The target is 60S ribosomal protein L38 from lamiids, possibly a single domain of it.

Target sequence: MPMQIHEIKYFLLTARRKDARSVKIKRSKDVVKFKVRCSNYLYMLCVFDMEKADKLKQLLPPGLSVQDL

Starting antibody Fv, numbered sequentially along each chain: VH: QVQLVESGPALVKPTQTLTLTCSFSGFSLSSTSFLVSWIRQPPGKALEWLALIIFNDGKFYSSSLKTRLTISKDTSKSQVVLTMTNMDPVDTATYYCARDLPDSNTDSIPYGLWGRGTLVTVSS VL: QPVLTQPPSASGTPGQRVTISCSGSSSSLADYYISWYQQVPGTAPKLLIYGNNNRPSGVPDRFSGSKSATSASLAISGLQSEDEADYYCAASTLATIDSPVFGGGTKLTVL

Here is the predicted structure of the unmutated complex.
């Protein structure tokens, strides 16, 4: 069960942890869900603004595996 | 009432390791909006960011000092700890801990709350 | 990441309006959120303004913030003797979130 993060800042910091492995992005009509897998936890952020979601994707660490569905 | 209080030695010899503790009251370190930074200020000089830690143990360091710094937290004691190795007289400063506050409009308020600071003097 | 430049000093007389600037020398501030901190000598910094122009509870409304694409300003109207302090800007954006930066500070003298 993913732990939900409510702030874009704290999700991005979580994705920049050394133990972050991958991010999955799932897009729906009303929400974009970002899920970052770390060693022991899955963290999720819900972004309701598509422009903010696109900006966040661009800021994900370049060495991180990103699946955009 | 939310408070942050720094503690540690007032005087350190060159090459020694400094350990500073930031103690919290009035909020939970388990909050997913928890973010604490350490910031220092040499006498008469500007503020310099050192490190931060978030609720899920994500840790980030000043690039110039990263080999000398370790940050950790103890949720049960409501404490954040900074360790800085190989102290030098140029490291003489007041050391502060500061907390971001959550904000629905701007995502967060950087350094919204500050401790009183603790002066650390490194002998010459 | 930007270098934030502030004038090293500013001054005014009681009742005047004073502004303190904060400019990014190497990049635009358009995507940045600016915060301002007051530091009375011998004390810790205190938040005055966040998110460019928001005032936290307990900060008098004579303090205000503004930002353009190239600079930010802290304005103090109705200047009082207790406003004599050092003032720091800080800038953050999602791109620099793990390496925040402070301006060099401005020493405000109340004449």
């Amino acid at each position: 069960m993913p732990m939900q993060i409510h702030e874009i800042k704290y999700f991005l910091l979580t994705a920049r942890r050394k133990d972050a492995r991958s991010v999955k992005i799932k897009r729906s009509k009303d929400v974009v869900k970002f899920k970052v897998r770390c060693s022991n936890y899955l963290y999720m952020l819900c972004v309701f603004d598509m422009e903010k979601a696109d900006k966040l994707k661009q800021l994900l660490p370049p060495g991180l595996s990103v699946q955009d569905l | 009432q939310v408070q942050l209080v720094e503690s540690g030695p007032a005087l350190v010899k060159p090459t020694q390791t400094l350990t500073l503790t930031c103690s919290f009251s009035g909020f939970s370190l388990s909050s997913t909006s928890f973010l604490v930074s350490w910031i220092r200020q040499p006498p008469g000089k500007a503020l310099e960011w050192l490190a931060l830690i978030i609720f899920n143990d994500g840790k980030f360091y000043s690039s110039s000092l990263k080999t000398r710094l370790t940050i950790s937290k103890d949720t049960s004691k409501s404490q954040v700890v900074l360790t800085m190795t190989n102290m030098d007289p140029v490291d003489t400063a007041t050391y502060y801990c500061a907390r971001d506050l959550p904000d629905s409009n701007t995502d967060s308020i950087p350094y919204g709350l500050w401790g009183r600071g603790t002066l650390v003097t490194v002998s010459s | 990441q930007p270098v934030l430049t502030q004038p090293p000093s500013a001054s005014g007389t009681p009742g005047q309006r004073v502004t303190i600037s904060c400019s990014g020398s190497s990049s635009s501030l358009a995507d940045y959120y600016i915060s301002w901190y007051q530091q009375v000598p011998g004390t810790a910094p205190k938040l005055l303004i966040y998110g460019n122009n928001n005032r936290p509870s307990g900060v008098p409304d004579r303090f205000s913030g503004s930002k353009s694409a190239t600079s930010a300003s802290l304005a103090i109207s109705g200047l009082q003797s207790e406003d004599e302090a050092d003032y720091y800007c800080a800038a953050s954006t999602l791109a620099t979130i793990d390496s925040p930066v402070f301006g060099g500070g401005t020493k405000l003298t109340v004449l």

All structures and effects described here are predicted by computation, and no binding has been measured.

Heavy-chain Asn56Leu, in CDR-H2, is predicted to impair binding severely. The asparagine hydrogen-bonds to target Thr14, makes a backbone hydrogen bond to Arg17 and lies against Tyr43. Leucine keeps the latter contacts and reaches target Ile5, but its nonpolar side chain cannot bond to Thr14, and heavy-chain Phe55 loses its own contact with Ile5. The position seems to need a polar group more than extra hydrophobic surface.

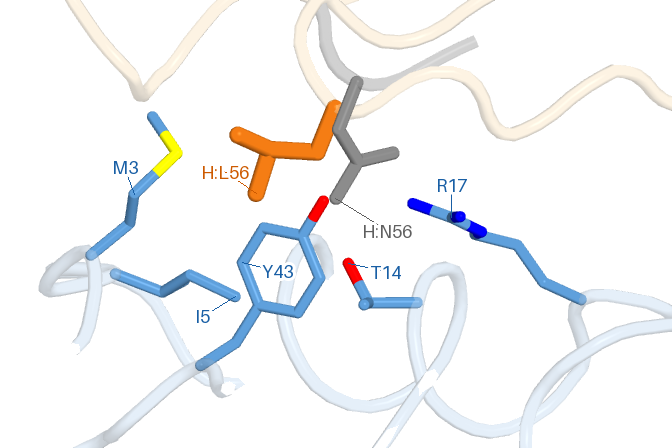
Heavy-chain Asn56Leu near target Ile5, Thr14, Arg17 and Tyr43, with the old side chain gray, the new one orange and target residues blue. Dashes in these pictures mark polar contacts in a single prediction; a bond that most other predictions lack is treated as absent in the text.

Heavy-chain Asp107Asn, in CDR-H3, leaves predicted binding essentially unchanged. Aspartate hydrogen-bonds to the backbone of target Lys9, whereas asparagine only grazes Glu7. Neither that bond nor the negative charge appears essential, and the starting design is retained.

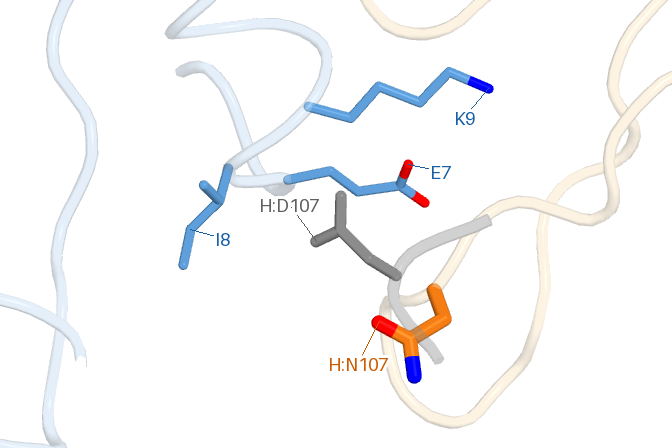
Heavy-chain Asp107Asn beside target Glu7, Ile8 and Lys9.

The variant pairing heavy-chain Asn56Phe with light-chain Asp98Trp underperforms badly in silico. Phenylalanine rests on target Ile5 and Tyr43 but forms no hydrogen bond to Thr14 or Arg17. In CDR-L3, tryptophan replaces a salt bridge to target Arg16 with packing against Leu13 and Arg16. Both swaps trade polar interactions for aromatic bulk, and this variant cannot separate their effects.

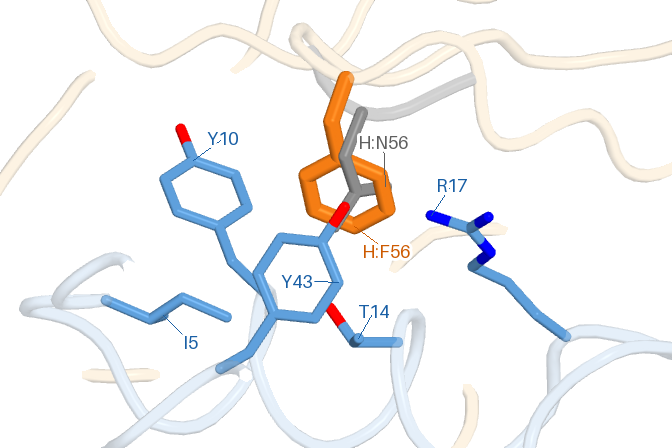
Heavy-chain Asn56Phe among target Ile5, Tyr10, Thr14, Arg17 and Tyr43.

Light-chain Asp98His is predicted to improve binding. The salt bridge to target Arg16 is given up, and the largely neutral histidine lies against Lys9 instead. Heavy-chain Asp100 gains a hydrogen bond to target Tyr10, while heavy-chain Leu35, Phe55 and Ser108 lose their contacts with Tyr10, Ile5 and Lys9, respectively. These exchanges do not readily explain the gain, but they suggest that the salt bridge is dispensable. This variant becomes the best design so far.

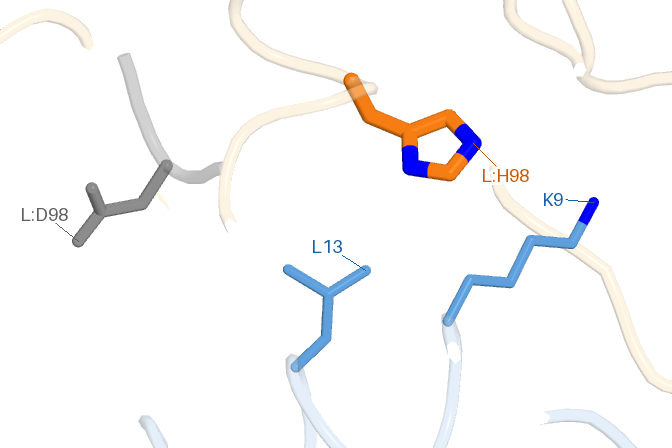
Light-chain Asp98His near target Lys9 and Leu13, with the old binder laid onto the new pose.

With heavy-chain Ile54Leu and light-chain Ala95Arg added together, predicted binding is improved. In CDR-H2, isoleucine contacts only target Leu13, whereas leucine, which branches farther from the backbone, spans Tyr10, Leu13 and Thr14 on the helix. In CDR-L3, the long arginine side chain reaches target Leu59, although alanine's backbone hydrogen bond to Arg16 is not seen in this model. Heavy-chain Leu35 now lies against target Lys9 and Tyr10, and heavy-chain Phe55 regains Ile5. Broader packing plausibly accounts for the result, though neither swap can be credited alone. Both are carried forward.

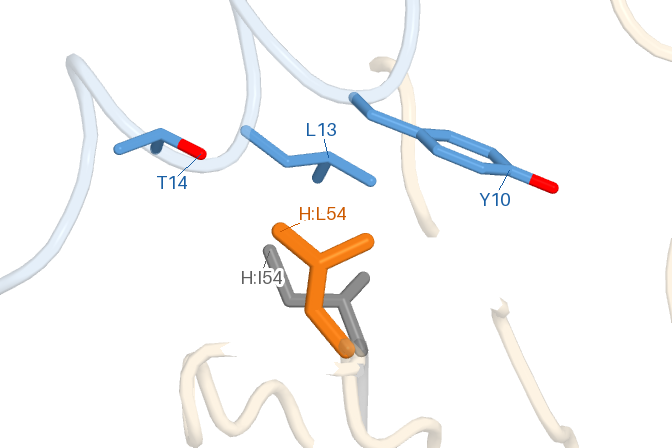
Heavy-chain Ile54Leu beside target Tyr10, Leu13 and Thr14.

The predicted effect of heavy-chain Phe55Trp with Asn56Gly is strongly negative. Phenylalanine sits against target Ile5 and Tyr10, but the larger tryptophan finds no stable partner. Glycine preserves the backbone bond to target Arg17 while losing the Thr14 hydrogen bond and the Tyr43 contact. The binder shifts on the target, and contacts from CDR-H1 and CDR-H3 also disappear, suggesting that these neighboring CDR-H2 residues help to set the pose.

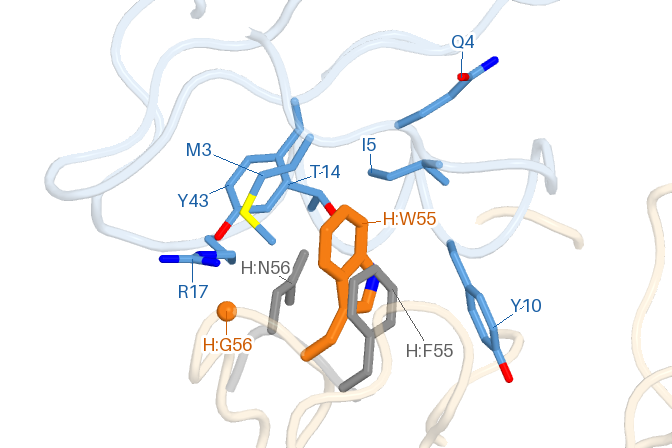
Heavy-chain Phe55Trp and Asn56Gly near target Ile5, Tyr10, Thr14, Arg17 and Tyr43.

Combining heavy-chain Phe60Val with light-chain Leu94Phe and Arg95Ser reduces predicted binding. In CDR-H2, phenylalanine covers target Leu13 and Arg16, while the short valine scarcely reaches Leu13. Light-chain Phe94 adds target Ile8 and Lys9 to the Leu12 and Leu59 contacts made by leucine. Light-chain Ser95 makes a backbone hydrogen bond to target Arg16 but lacks arginine's contact with Leu59. Heavy-chain Asp107 also comes close to the like-charged target Glu7. Lost packing and charge repulsion may both contribute.

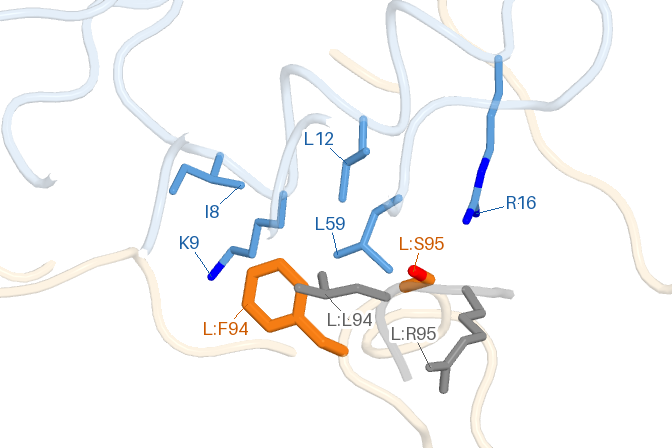
Light-chain Leu94Phe and Arg95Ser with target Ile8, Lys9, Leu12, Arg16 and Leu59.

Heavy-chain Pro102Ser and Thr106Phe, together with light-chain Ser99Gly, are predicted to be advantageous. In CDR-H3, proline has no lasting target contact, whereas the serine hydroxyl can donate a hydrogen bond and pairs with target Glu7. Threonine's backbone-to-backbone bond with target Ile8 gives way to a phenylalanine ring lying against His6 and Glu7. Light-chain position 99, in CDR-L3, makes no steady contact before or after. Heavy-chain Phe60 also extends its contacts to target Arg17. Closer engagement of the loop preceding the target helix is a likely source of the gain, although no swap is tested alone. All three enter the best design so far.

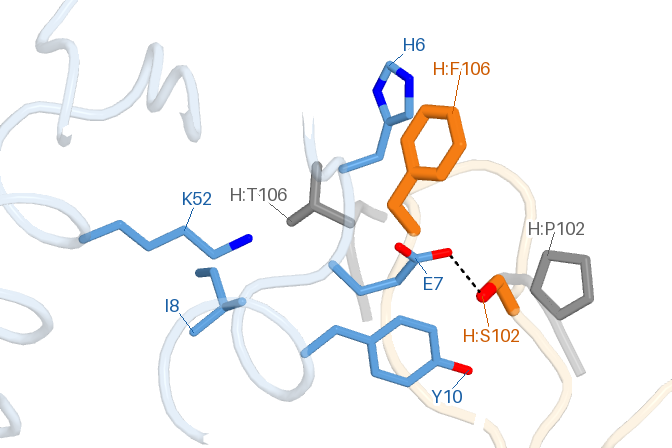
Heavy-chain Pro102Ser and Thr106Phe near target His6, Glu7, Ile8, Tyr10 and Lys52.

A variant carrying heavy-chain Gly58Glu, Asp100Ile and Phe106Trp is predicted to be highly damaging. It yields no reliable pose, so only the original contacts can be read. Heavy-chain Gly58, in CDR-H2, brushes target Arg17; heavy-chain Asp100, in CDR-H3, forms a salt bridge with target Lys9; and heavy-chain Phe106 rests on target His6 and Glu7. Isoleucine cannot form that salt bridge, which is one possible cause, but the added bulk at the other positions could also matter.

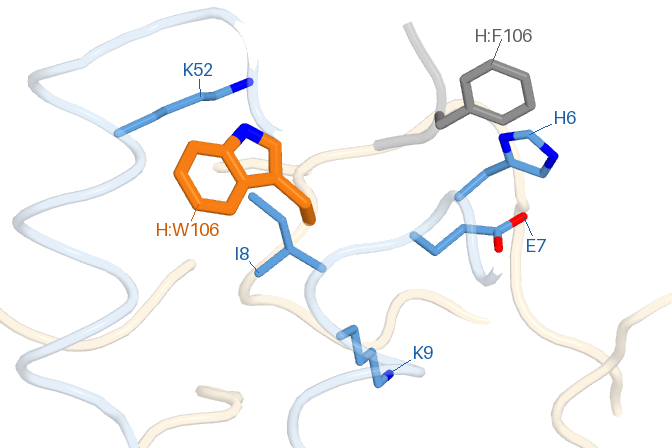
Heavy-chain Phe106Trp near target His6, Glu7, Ile8, Lys9 and Lys52, with the variant laid onto the earlier design's pose.

When heavy-chain Leu52Pro and Leu54Gly are combined with light-chain Arg95Lys, predicted binding is greatly reduced. The model cannot place this variant with confidence. Glycine removes the side chain that covered target Tyr10 and Leu13. Heavy-chain Leu52 had only slight contact with target Leu13, but proline could distort the CDR-H2 backbone. Lysine keeps the charge of light-chain Arg95, which in the best design so far touches target Leu59 and bonds to Arg16 through its backbone. The heavy-chain swaps are chemically more drastic, but the cause is unresolved.

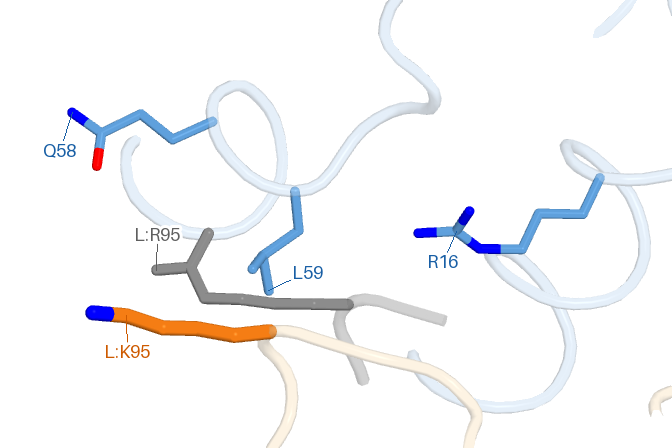
Light-chain Arg95Lys beside target Arg16, Gln58 and Leu59.

Heavy-chain Asn56Phe on its own is predicted to impair binding sharply. The ring contacts target Met3, Ile5 and Tyr43, and the backbone bond to Arg17 survives. As with leucine, however, the hydrogen bond to target Thr14 disappears and heavy-chain Phe55 loses Ile5. A hydrophobic side chain here appears to take over its neighbor's contact while leaving the threonine hydroxyl without its partner.

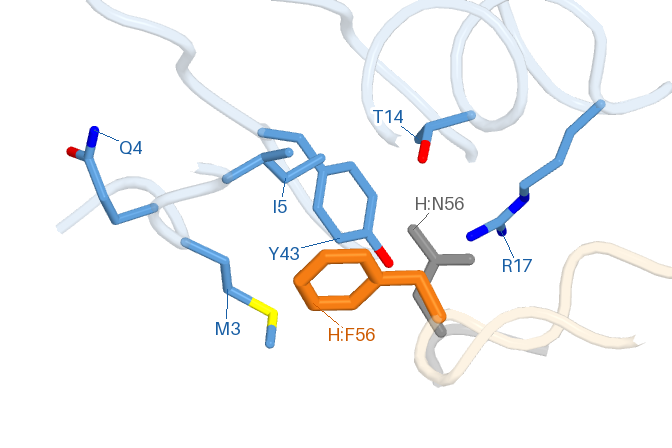
Heavy-chain Asn56Phe among target Met3, Ile5, Thr14, Arg17 and Tyr43.

Heavy-chain Leu35Gly with Phe60Ser underperforms by a wide margin in silico. In CDR-H1, leucine's packing against target Lys9 and Tyr10 is replaced by a backbone hydrogen bond to Tyr10. Serine still touches target Leu13 but no longer covers Arg16 or Arg17. The pose moves, and heavy-chain Asp100 exchanges its salt bridge to target Lys9 for contacts with Tyr10. Removing both large side chains probably deprives the helix of its support.

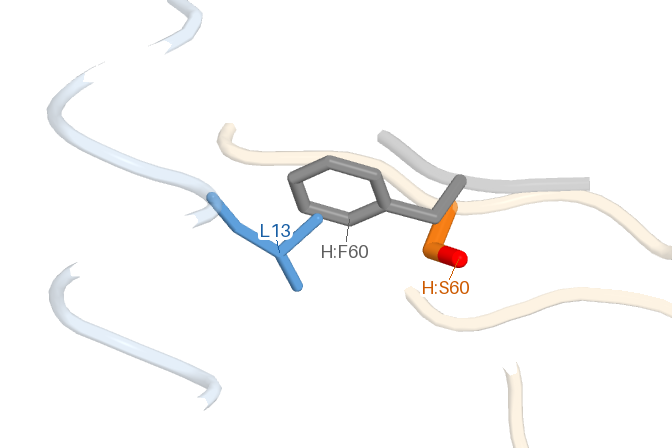
Heavy-chain Phe60Ser beside target Leu13, with the old binder laid onto the new pose.

Heavy-chain Phe34Val, in CDR-H1, is predicted to be tolerated, with no clear gain or loss. Both side chains make only marginal contact with target Tyr10. Other contacts come and go without net effect, so an aromatic ring seems unnecessary here. The swap is not adopted.

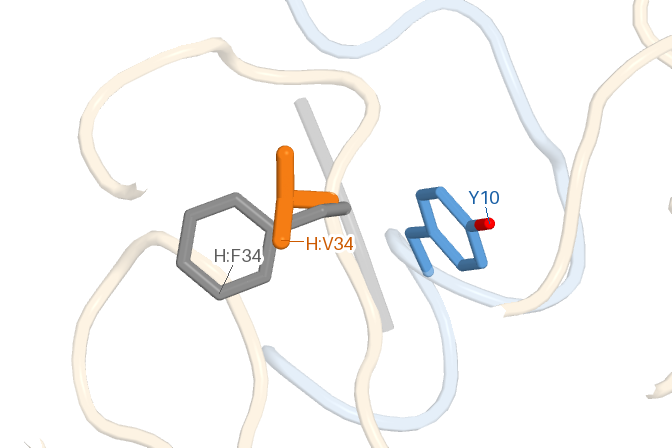
Heavy-chain Phe34Val beside target Tyr10.

For heavy-chain Gly58Leu with Phe60Leu, the predicted effect is negative. Leucine at position 58 gains packing on target Leu13 and Arg17, where glycine only skimmed Arg17. Leucine at position 60, however, retains just a faint contact with target Leu13, in place of phenylalanine's coverage of Leu13, Arg16 and Arg17. A flat ring may suit this surface of leucine and arginine side chains better than two aliphatic residues do.

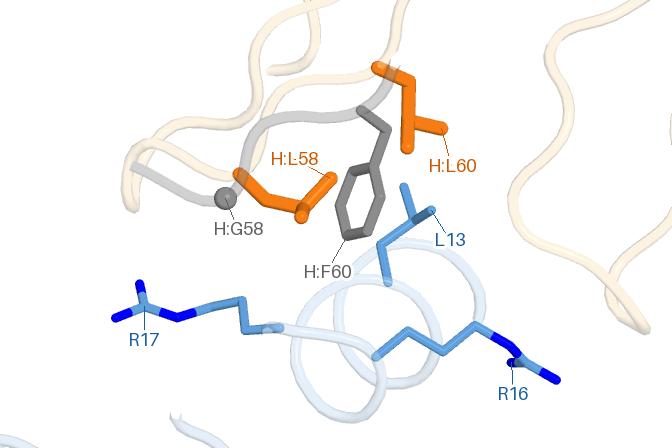
Heavy-chain Gly58Leu and Phe60Leu near target Leu13, Arg16 and Arg17.

Heavy-chain Gly58Leu and Asp107Gly with light-chain Arg95Gln are predicted to impair binding substantially. Leucine again lies on target Leu13 and Arg17, while the unchanged heavy-chain Phe60 loses Arg16 and Arg17, suggesting competition for the same surface. Glycine at position 107 gives up only a glancing contact with target Lys52, though it may loosen CDR-H3, where heavy-chain Phe106 loses target His6 and gains Lys55. Glutamine keeps the backbone bond to target Arg16 but not the Leu59 contact. The share of each swap is unknown.

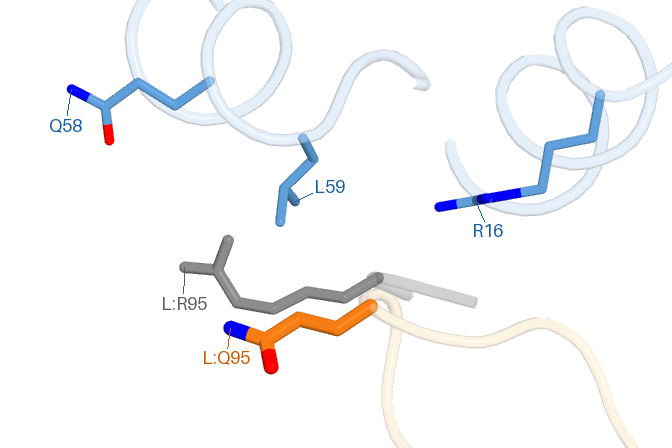
Light-chain Arg95Gln beside target Arg16, Gln58 and Leu59.

Heavy-chain Leu54Tyr with light-chain Leu94Trp and Thr96Gln is predicted to be very damaging. No dependable pose emerges. Heavy-chain Leu54 had fitted against target Tyr10 and Leu13, and light-chain Leu94 against target Lys9, Leu12 and Leu59, while light-chain Thr96 in CDR-L3 had only brushed target Leu13 and Arg16. Every swap enlarges a side chain facing the helix, so crowding is a reasonable but unconfirmed explanation.

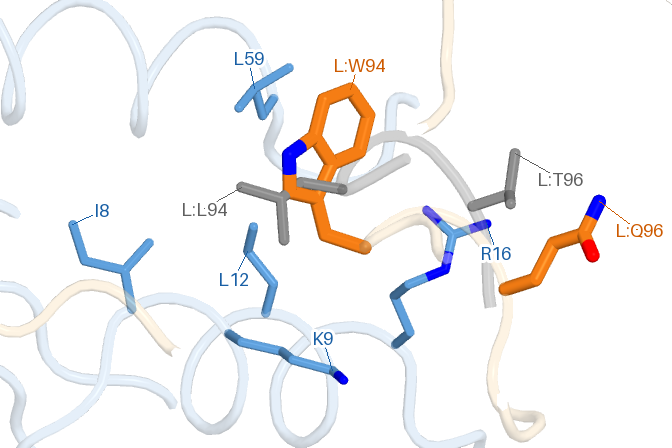
Light-chain Leu94Trp and Thr96Gln with target Ile8, Lys9, Leu12, Arg16 and Leu59.

The overall best design carries heavy-chain Ile54Leu, Pro102Ser and Thr106Phe, and light-chain Ala95Arg, Asp98His and Ser99Gly. It far outperforms the starting design in silico, and its interface is modelled with confidence.

Final sequences: VH: QVQLVESGPALVKPTQTLTLTCSFSGFSLSSTSFLVSWIRQPPGKALEWLALILFNDGKFYSSSLKTRLTISKDTSKSQVVLTMTNMDPVDTATYYCARDLSDSNFDSIPYGLWGRGTLVTVSS VL: QPVLTQPPSASGTPGQRVTISCSGSSSSLADYYISWYQQVPGTAPKLLIYGNNNRPSGVPDRFSGSKSATSASLAISGLQSEDEADYYCAASTLRTIHGPVFGGGTKLTVL

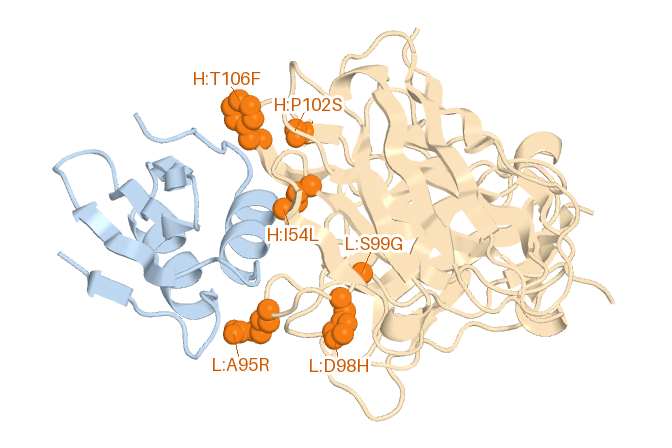
The final complex, with the target pale blue, the binder pale orange and side chains that differ from the start shown as orange spheres.

The predictions favor a binder that covers the target helix from Lys9 to Arg16 with well-fitted hydrophobic side chains. These are leucines at heavy-chain 35 and 54 and light-chain 94, isoleucine at light-chain 97 against target Leu13 and Arg16, and phenylalanines at heavy-chain 55 and 60. Polar partners are favored at specific points: heavy-chain Asn56 for target Thr14, and heavy-chain Asp100 for target Lys9. At the edges, the preferred design has a small hydrogen-bond donor at heavy-chain 102 for target Glu7, an aromatic ring at heavy-chain 106 over target His6 and Glu7, and a long arginine at light-chain 95 reaching target Leu59. Histidine is preferred to aspartate at light-chain 98, while heavy-chain 34 and 107 each accept the single swap tested.

The clearest change to avoid is a hydrophobic replacement for heavy-chain Asn56. On the weaker evidence of combined swaps, the predictions also disfavor shrinking heavy-chain Leu35 or Phe60, adding a side chain at heavy-chain Gly58, removing the charge of heavy-chain Asp100, and replacing heavy-chain Leu54 or light-chain Leu94 with bulky aromatics.